# Mutating a minibinder against ribosomal RNA large subunit methyltransferase H

The target is ribosomal RNA large subunit methyltransferase H from Rosistilla.

Target sequence: MKIKLVWIGRSKDKNFADLIDQYRKRLSHYCALEISELKELKAGRLSAGELMKKEADLLLRQVADQDLMVLMDERGRQLSSVELSEWIQAKMNIATPRMTLVIGGAWGVDPKVNERADWIWSLSKLTLTHDMARVFLIEQIYRAFTILRGEKYHNE

Starting binder: MKNEARGYTLLAEQRAGDDTQMLFRDRDGWLVIVQVDPDGEVILALNVEDPEEIREAVREILAAQ

All structures and binding outcomes here are computed predictions, with no experimental measurement behind them.

## Trial 1

The binder's loop residue Asn47, which grazes target Phe136, Gln140 and Arg143, is mutated to Glu. When this mutation is modeled, the stability of the complex is essentially unaffected. Glu47 rests against target Phe136 and forms a salt bridge with Arg143, whose benefit may be offset by the cost of desolvating the charges. The starting design remains the reference.

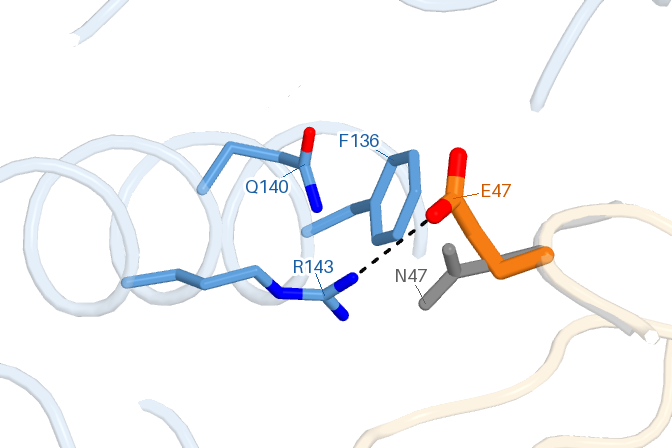
Asn47 to Glu near target Phe136, Gln140 and Arg143, with the old side chain gray, the new one orange and target residues blue. Throughout, dashed lines are the polar contacts of just the one model drawn; the text follows the consensus of the predictions, so the two can differ.

## Trial 2

The binder takes Gln21 to Asn, Trp30 to Phe, Ile33 to Leu and Ile61 to Val. Gln21 hydrogen-bonds to the backbone of target Thr127 and Thr129, Trp30 lies against target Arg143 and Tyr153, and Ile33 meets target Leu128, Met132 and Phe136. Ile61 makes no lasting contact.

For this variant, predicted binding strength shrinks sharply. Phe30 and Leu33 keep their partners, but the shorter Asn21 loses the hydrogen bonds. That loss may contribute, though no mutation is isolated here.

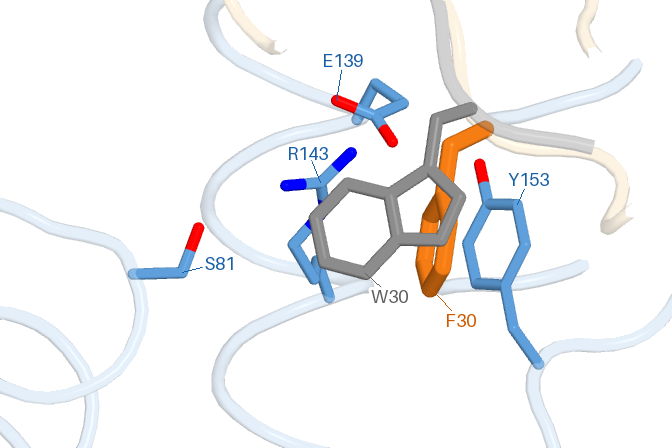
Trp30 to Phe, with target Ser81, Glu139, Arg143 and Tyr153.

## Trial 3

Leu11 to Tyr, Ala16 to Val, Met22 to Gln and Leu23 to Trp alter the binder's first two strands. Leu11 touches target Leu19 and Leu23 touches target Met132, while the other two only brush the target.

Bearing these substitutions, the binder is predicted to bind far less strongly. No reliable bound arrangement emerges, so crowding by the larger aromatic rings is only a conjecture.

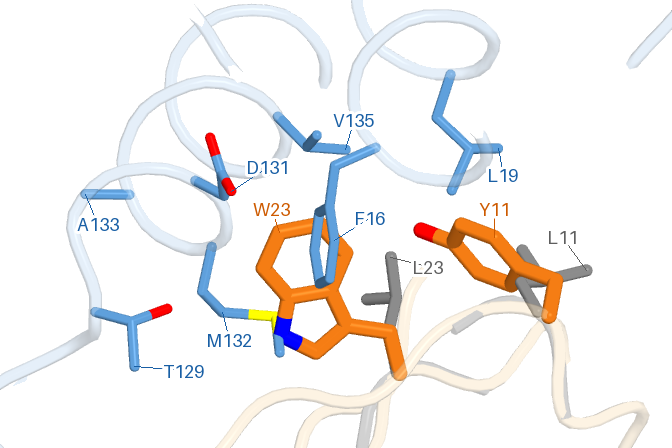
Leu23 to Trp and Leu11 to Tyr, overlaid on the earlier pose near target Phe16, Leu19 and Met132.

## Trial 4

Binder Ile33, on the third strand against target Leu128, Met132 and Phe136, becomes Met. The Met33 form is predicted to grip the target less tightly. It retains target Met132 and Phe136 but loses Leu128. A flexible, unbranched chain probably fills this hydrophobic site less well than isoleucine.

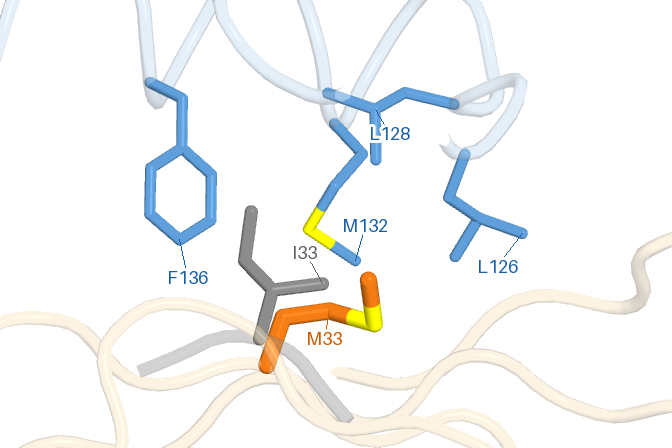
Ile33 to Met, with target Leu126, Leu128, Met132 and Phe136.

## Trial 5

Binder Trp30, on the third strand against target Arg143 and Tyr153, is mutated to Phe on its own. Once Phe30 is introduced, the design becomes a tighter binder in the model and is the new reference. The partners are unchanged, so contacts alone do not explain the gain, though the smaller ring may fit more easily. The loss in trial 2 probably arose from the accompanying mutations.

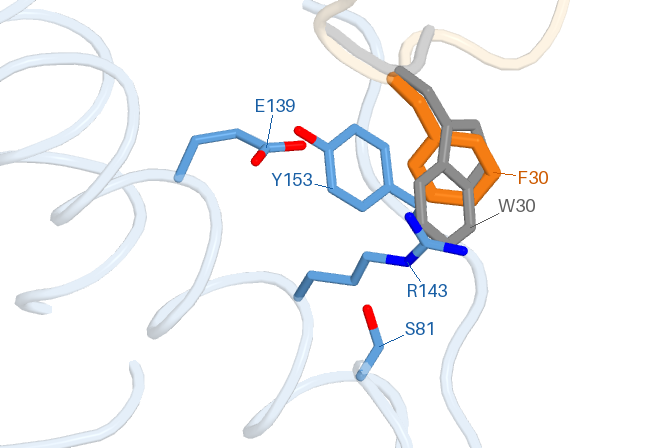
Trp30 to Phe, beside target Ser81, Glu139, Arg143 and Tyr153.

## Trial 6

Arg27 to Lys changes a binder loop residue that skims target Asn155. The computed verdict is that the mutation is inconsequential, and the reference stands. Lys27 keeps both the positive charge and the marginal contact.

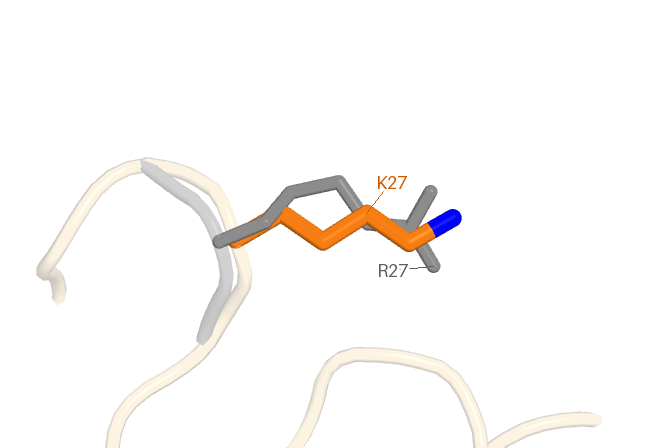
Arg27 to Lys, with no target residue near enough to be drawn.

## Trial 7

Binder Leu46, a loop residue touching target Ser124, becomes Pro. When Pro46 is modeled, the complex is stabilized, and this variant becomes the reference. Pro46 settles against target Leu126, which binder Ile33 now reaches too. Proline restricts the backbone and may hold the loop in a shape suited to binding.

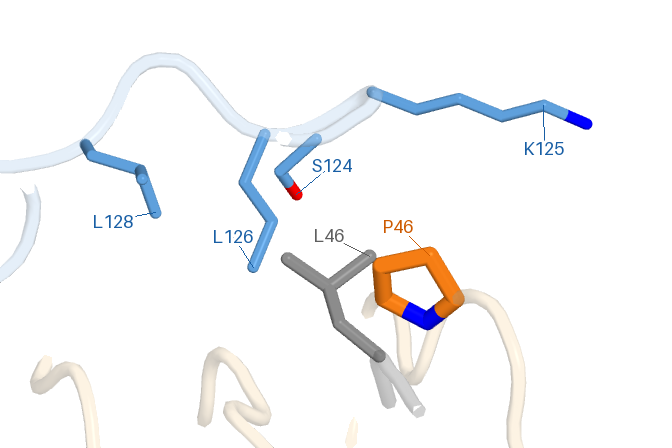
Leu46 to Pro, with target Ser124, Lys125, Leu126 and Leu128.

## Trial 8

The binder receives Met22 to Ala, Leu23 to Gln, Phe30 to Met and Leu44 to Ile. Leu23 contacts target Met132, which Met22 only grazes. Phe30 meets target Arg143 and Tyr153, and Leu44 meets target Lys125 and Leu126.

For this variant, predicted binding strength falls steeply. Ile44 loses steady contact, and binder Leu31 loses its backbone hydrogen bond to target Glu139. Met30 keeps its partners without an aromatic ring, and Gln23 puts a polar group against target Met132. Any of these could contribute.

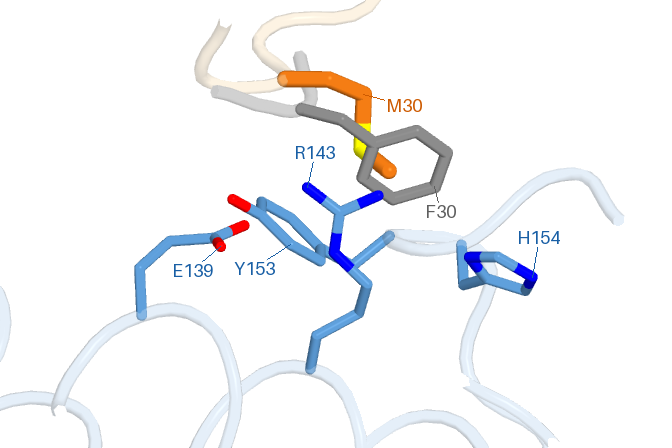
Phe30 to Met, with target Glu139, Arg143, Tyr153 and His154.

## Trial 9

Ala12, on the binder's first strand against target Phe16, is mutated to Arg. Bearing Arg12, the binder is expected to bind with about unchanged strength, and the mutation is not kept. Arg12 adds a salt bridge to target Asp13 and touches Asn15, but binder Ile33 and Leu44 let go of target Leu126. Gains and losses may cancel.

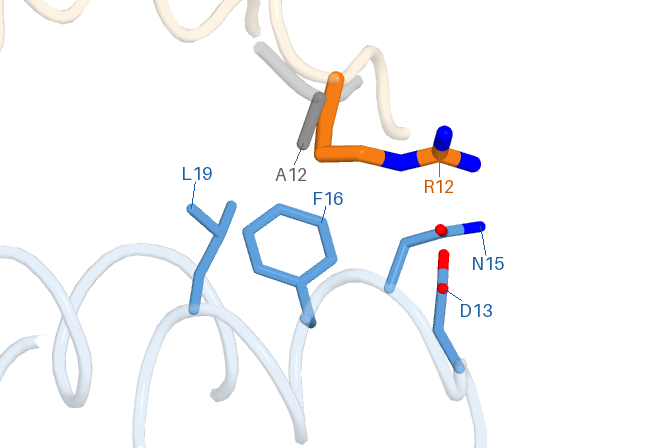
Ala12 to Arg, with target Asp13, Asn15, Phe16 and Leu19.

## Trial 10

Binder Ile33, now touching target Leu126, Leu128, Met132 and Phe136, becomes Leu. The Leu33 form holds the target less tightly in the prediction. Contact with target Leu126 disappears, as does the backbone hydrogen bond from binder Leu31 to target Glu139. Since Met also weakens the modeled complex, this strand position seems to favor isoleucine's β-branched shape over hydrophobicity alone.

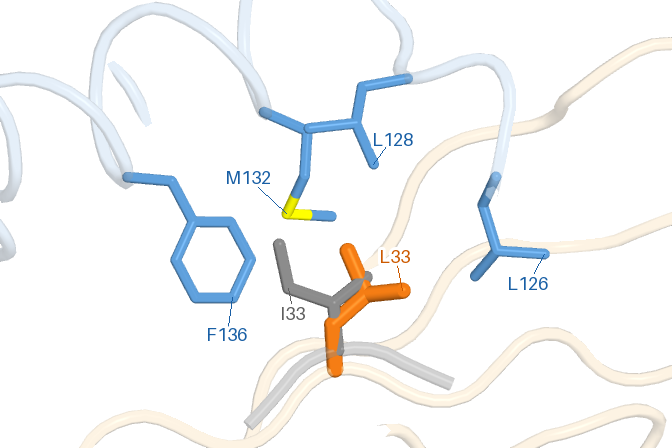
Ile33 to Leu, with target Leu126, Leu128, Met132 and Phe136.

## Trial 11

Gln21 to Leu, Asp28 to Arg, Ile43 to Thr and Ile54 to Ala enter the binder together. Gln21 hydrogen-bonds to the backbone of target Thr127 and Thr129 and touches Leu128 and Met132. Asp28 brushes target Tyr153, and neither isoleucine makes steady contact.

Once these are introduced, the design becomes a tighter binder by prediction, and all four pass into the reference. Leu21 gives up the hydrogen bonds and nestles against target Leu128, Thr129 and Met132. Thr43 reaches target Leu126, while Arg28 stays peripheral and Ala54 stays off the interface. Nonpolar packing may compensate for the lost bonds, as Asn21 could not, but no single mutation can be credited.

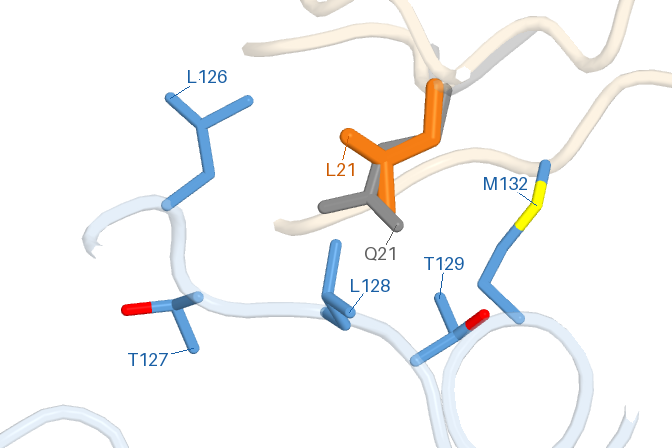
Gln21 to Leu, with target Thr127, Leu128, Thr129 and Met132.

## Trial 12

The binder's mutations are Leu11 to Lys, Leu31 to Val, Ala45 to Leu and Asn47 to Gln. Leu11 touches target Leu19, Leu31 lies against target Tyr23 and Glu139, and Ala45 skims target Ser124 and Leu126. Asn47 by now hydrogen-bonds with target Leu79, Gln140 and Arg143.

The computed verdict is strongly detrimental. Lys11 and Val31 keep their partners and Leu45 gains packing, but Gln47 loses the hydrogen bonds and binder Pro46 leaves target Leu123 and Ser124. A displaced binder loop is a plausible cause, though the mutations cannot be separated.

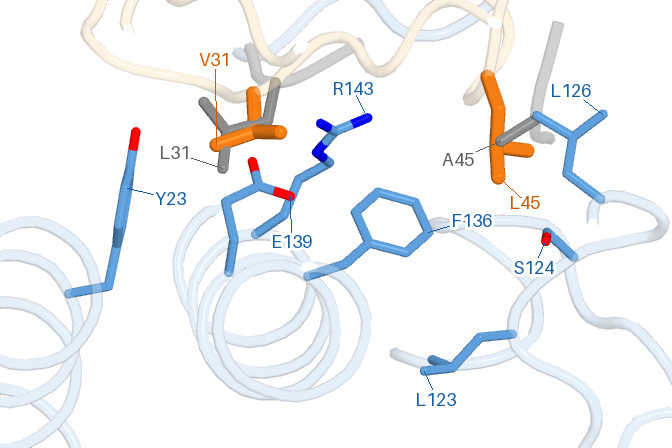
Leu31 to Val and Ala45 to Leu, with target Tyr23, Ser124, Leu126, Phe136 and Glu139.

## Trial 13

The binder takes Gln14 to Pro, Arg25 to Asn, Phe30 to Trp and Leu44 to Tyr. Gln14 hydrogen-bonds to target Thr129 and Asp131, and Arg25 to the backbone of target Glu156. Phe30 meets target Arg143 and Tyr153, while Leu44 grazes target Leu126.

When these are modeled, the complex is severely destabilized, with no dependable docking geometry. Proline cannot reproduce the glutamine's hydrogen bonds and tends to disrupt strands, making it one suspect.

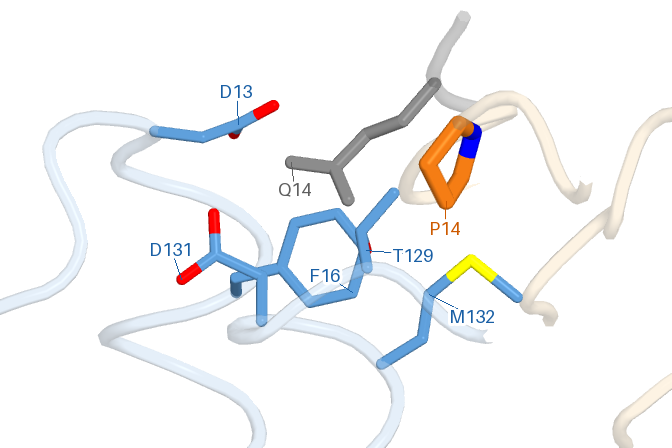
Gln14 to Pro, with target Phe16, Thr129, Asp131 and Met132.

## Trial 14

Binder Phe30, against target Arg143 and Tyr153, is mutated to Arg. For the Arg30 variant, predicted binding strength shrinks drastically, and the binder's placement becomes uncertain. Losing the ring and setting a positive charge beside target Arg143 probably both hurt.

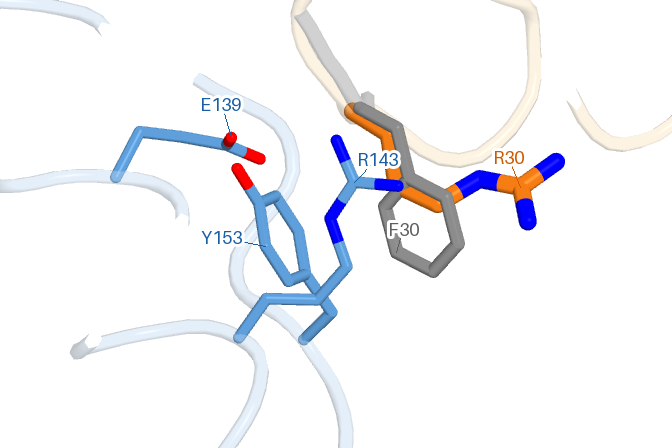
Phe30 to Arg, overlaid on the earlier pose near target Glu139, Arg143 and Tyr153.

## Trial 15

Gly29, on the binder's third strand and lightly touching target Tyr23, Tyr153 and Asn155, becomes Tyr. Bearing Tyr29, the binder is predicted to bind about as strongly as before, so the reference stands. The ring lies along target Tyr153, Asn155 and Glu156, while binder Leu11 loses target Leu19. Extra contact with the target's possibly mobile tail may be worth little.

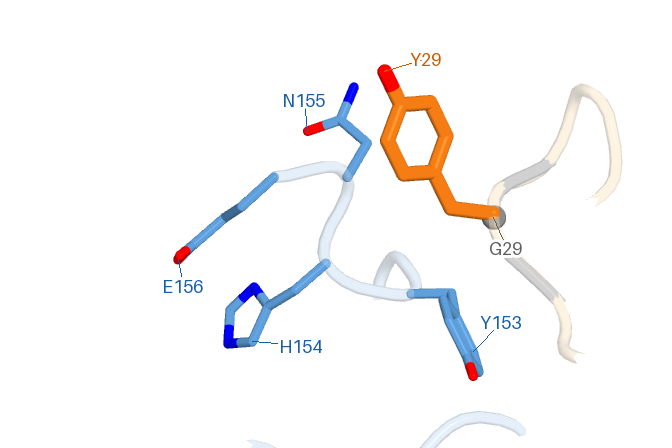
Gly29 to Tyr, with target Tyr153, His154, Asn155 and Glu156.

## Trial 16

Binder Pro46, now against target Gln78, Leu123 and Ser124, is changed to Glu. The Glu46 form is predicted to grip the target far less tightly. It hydrogen-bonds to target Ser124 and touches Phe136, but binder Leu31 loses its backbone hydrogen bonds to target Glu139 and Arg143. A flexible, charged residue in these partly hydrophobic surroundings appears to shift the binder's seating.

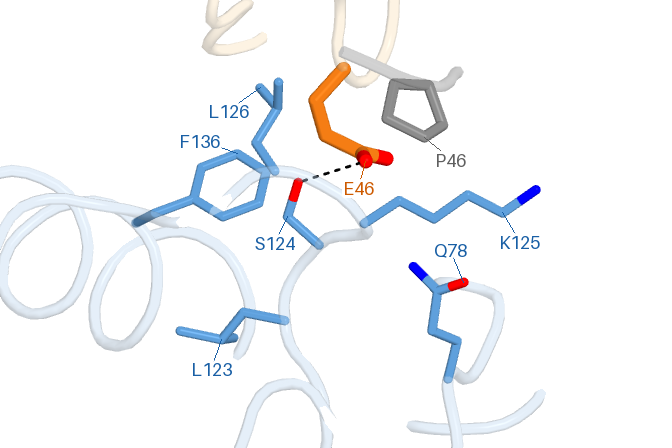
Pro46 to Glu, with the old binder overlaid on the new pose near target Gln78, Leu123, Ser124 and Phe136.

## Trial 17

Gln14 to Tyr alters the binder's first strand, where the glutamine touches target Phe16 and hydrogen-bonds to Thr129 and Asp131. Once Tyr14 is introduced, the design becomes a much weaker binder in the model. Only contact with target Thr129 survives, without a hydrogen bond, and binder Leu21 and Leu23 also lose packing. The site seems to need a slim, polar side chain, which neither Tyr nor Pro supplies.

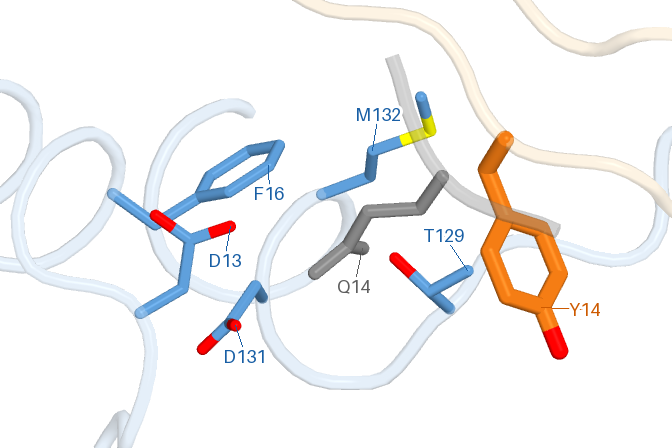
Gln14 to Tyr, with target Phe16, Thr129, Asp131 and Met132.

## Trial 18

Binder Leu31 is mutated to Arg. The leucine rests against target Tyr23 and Glu139, and its backbone hydrogen-bonds to Glu139 and Arg143. The predicted effect is strongly detrimental, and no trustworthy complex is obtained. Although target Glu139 offers an opposite charge, the space probably cannot accommodate a long cationic chain.

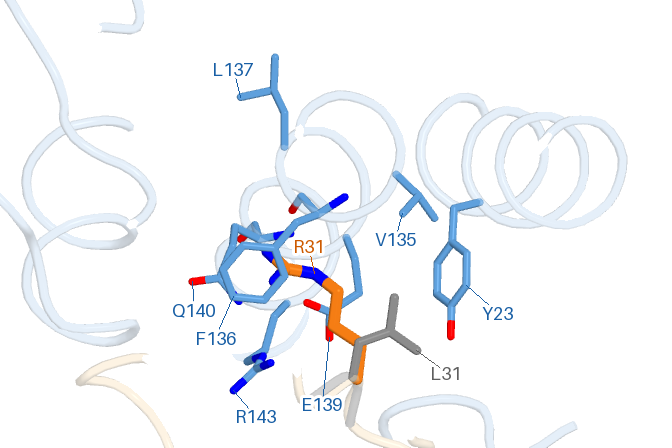
Leu31 to Arg, overlaid on the earlier pose near target Tyr23, Phe136, Glu139 and Arg143.

## The final design

The best design is the reference from trial 11, carrying Trp30 to Phe, Leu46 to Pro, Gln21 to Leu, Asp28 to Arg, Ile43 to Thr and Ile54 to Ala. It is predicted to bind far better than the starting design, and its interface is modeled with confidence.

Final binder: MKNEARGYTLLAEQRAGDDTLMLFRDRRGFLVIVQVDPDGEVTLAPNVEDPEEAREAVREILAAQ

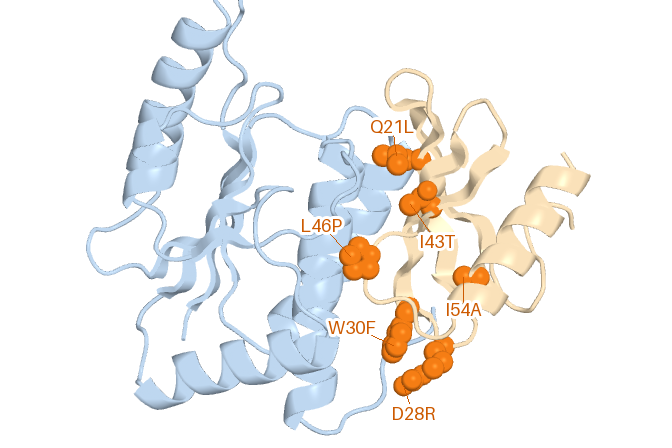
The final complex, with the target pale blue, the binder pale orange and the mutated side chains as orange spheres.

## What the target wants

The predictions favor nonpolar strand residues over the target's Leu128, Met132 and Phe136. At binder position 33, Ile outperforms both Leu and Met. Binder Leu21 and Leu23 extend this packing, though neither is tested alone.

Around that core, the models prefer binder Gln14 for hydrogen bonds to target Thr129 and Asp131, Phe30 against target Arg143 and Tyr153, and Leu31 against target Tyr23 and Glu139. In the binder's loop they favor Pro46 beside target Leu123 and Ser124, with neighboring Asn47 supplying hydrogen bonds in the final model.

The predictions argue against Arg at binder positions 30 and 31, Glu at 46 and Tyr at 14. Salt bridges added at binder positions 12 and 47, and a ring at 29, bring no clear computed gain. Preserving the fit of the central side chains appears to matter more than adding contacts around them.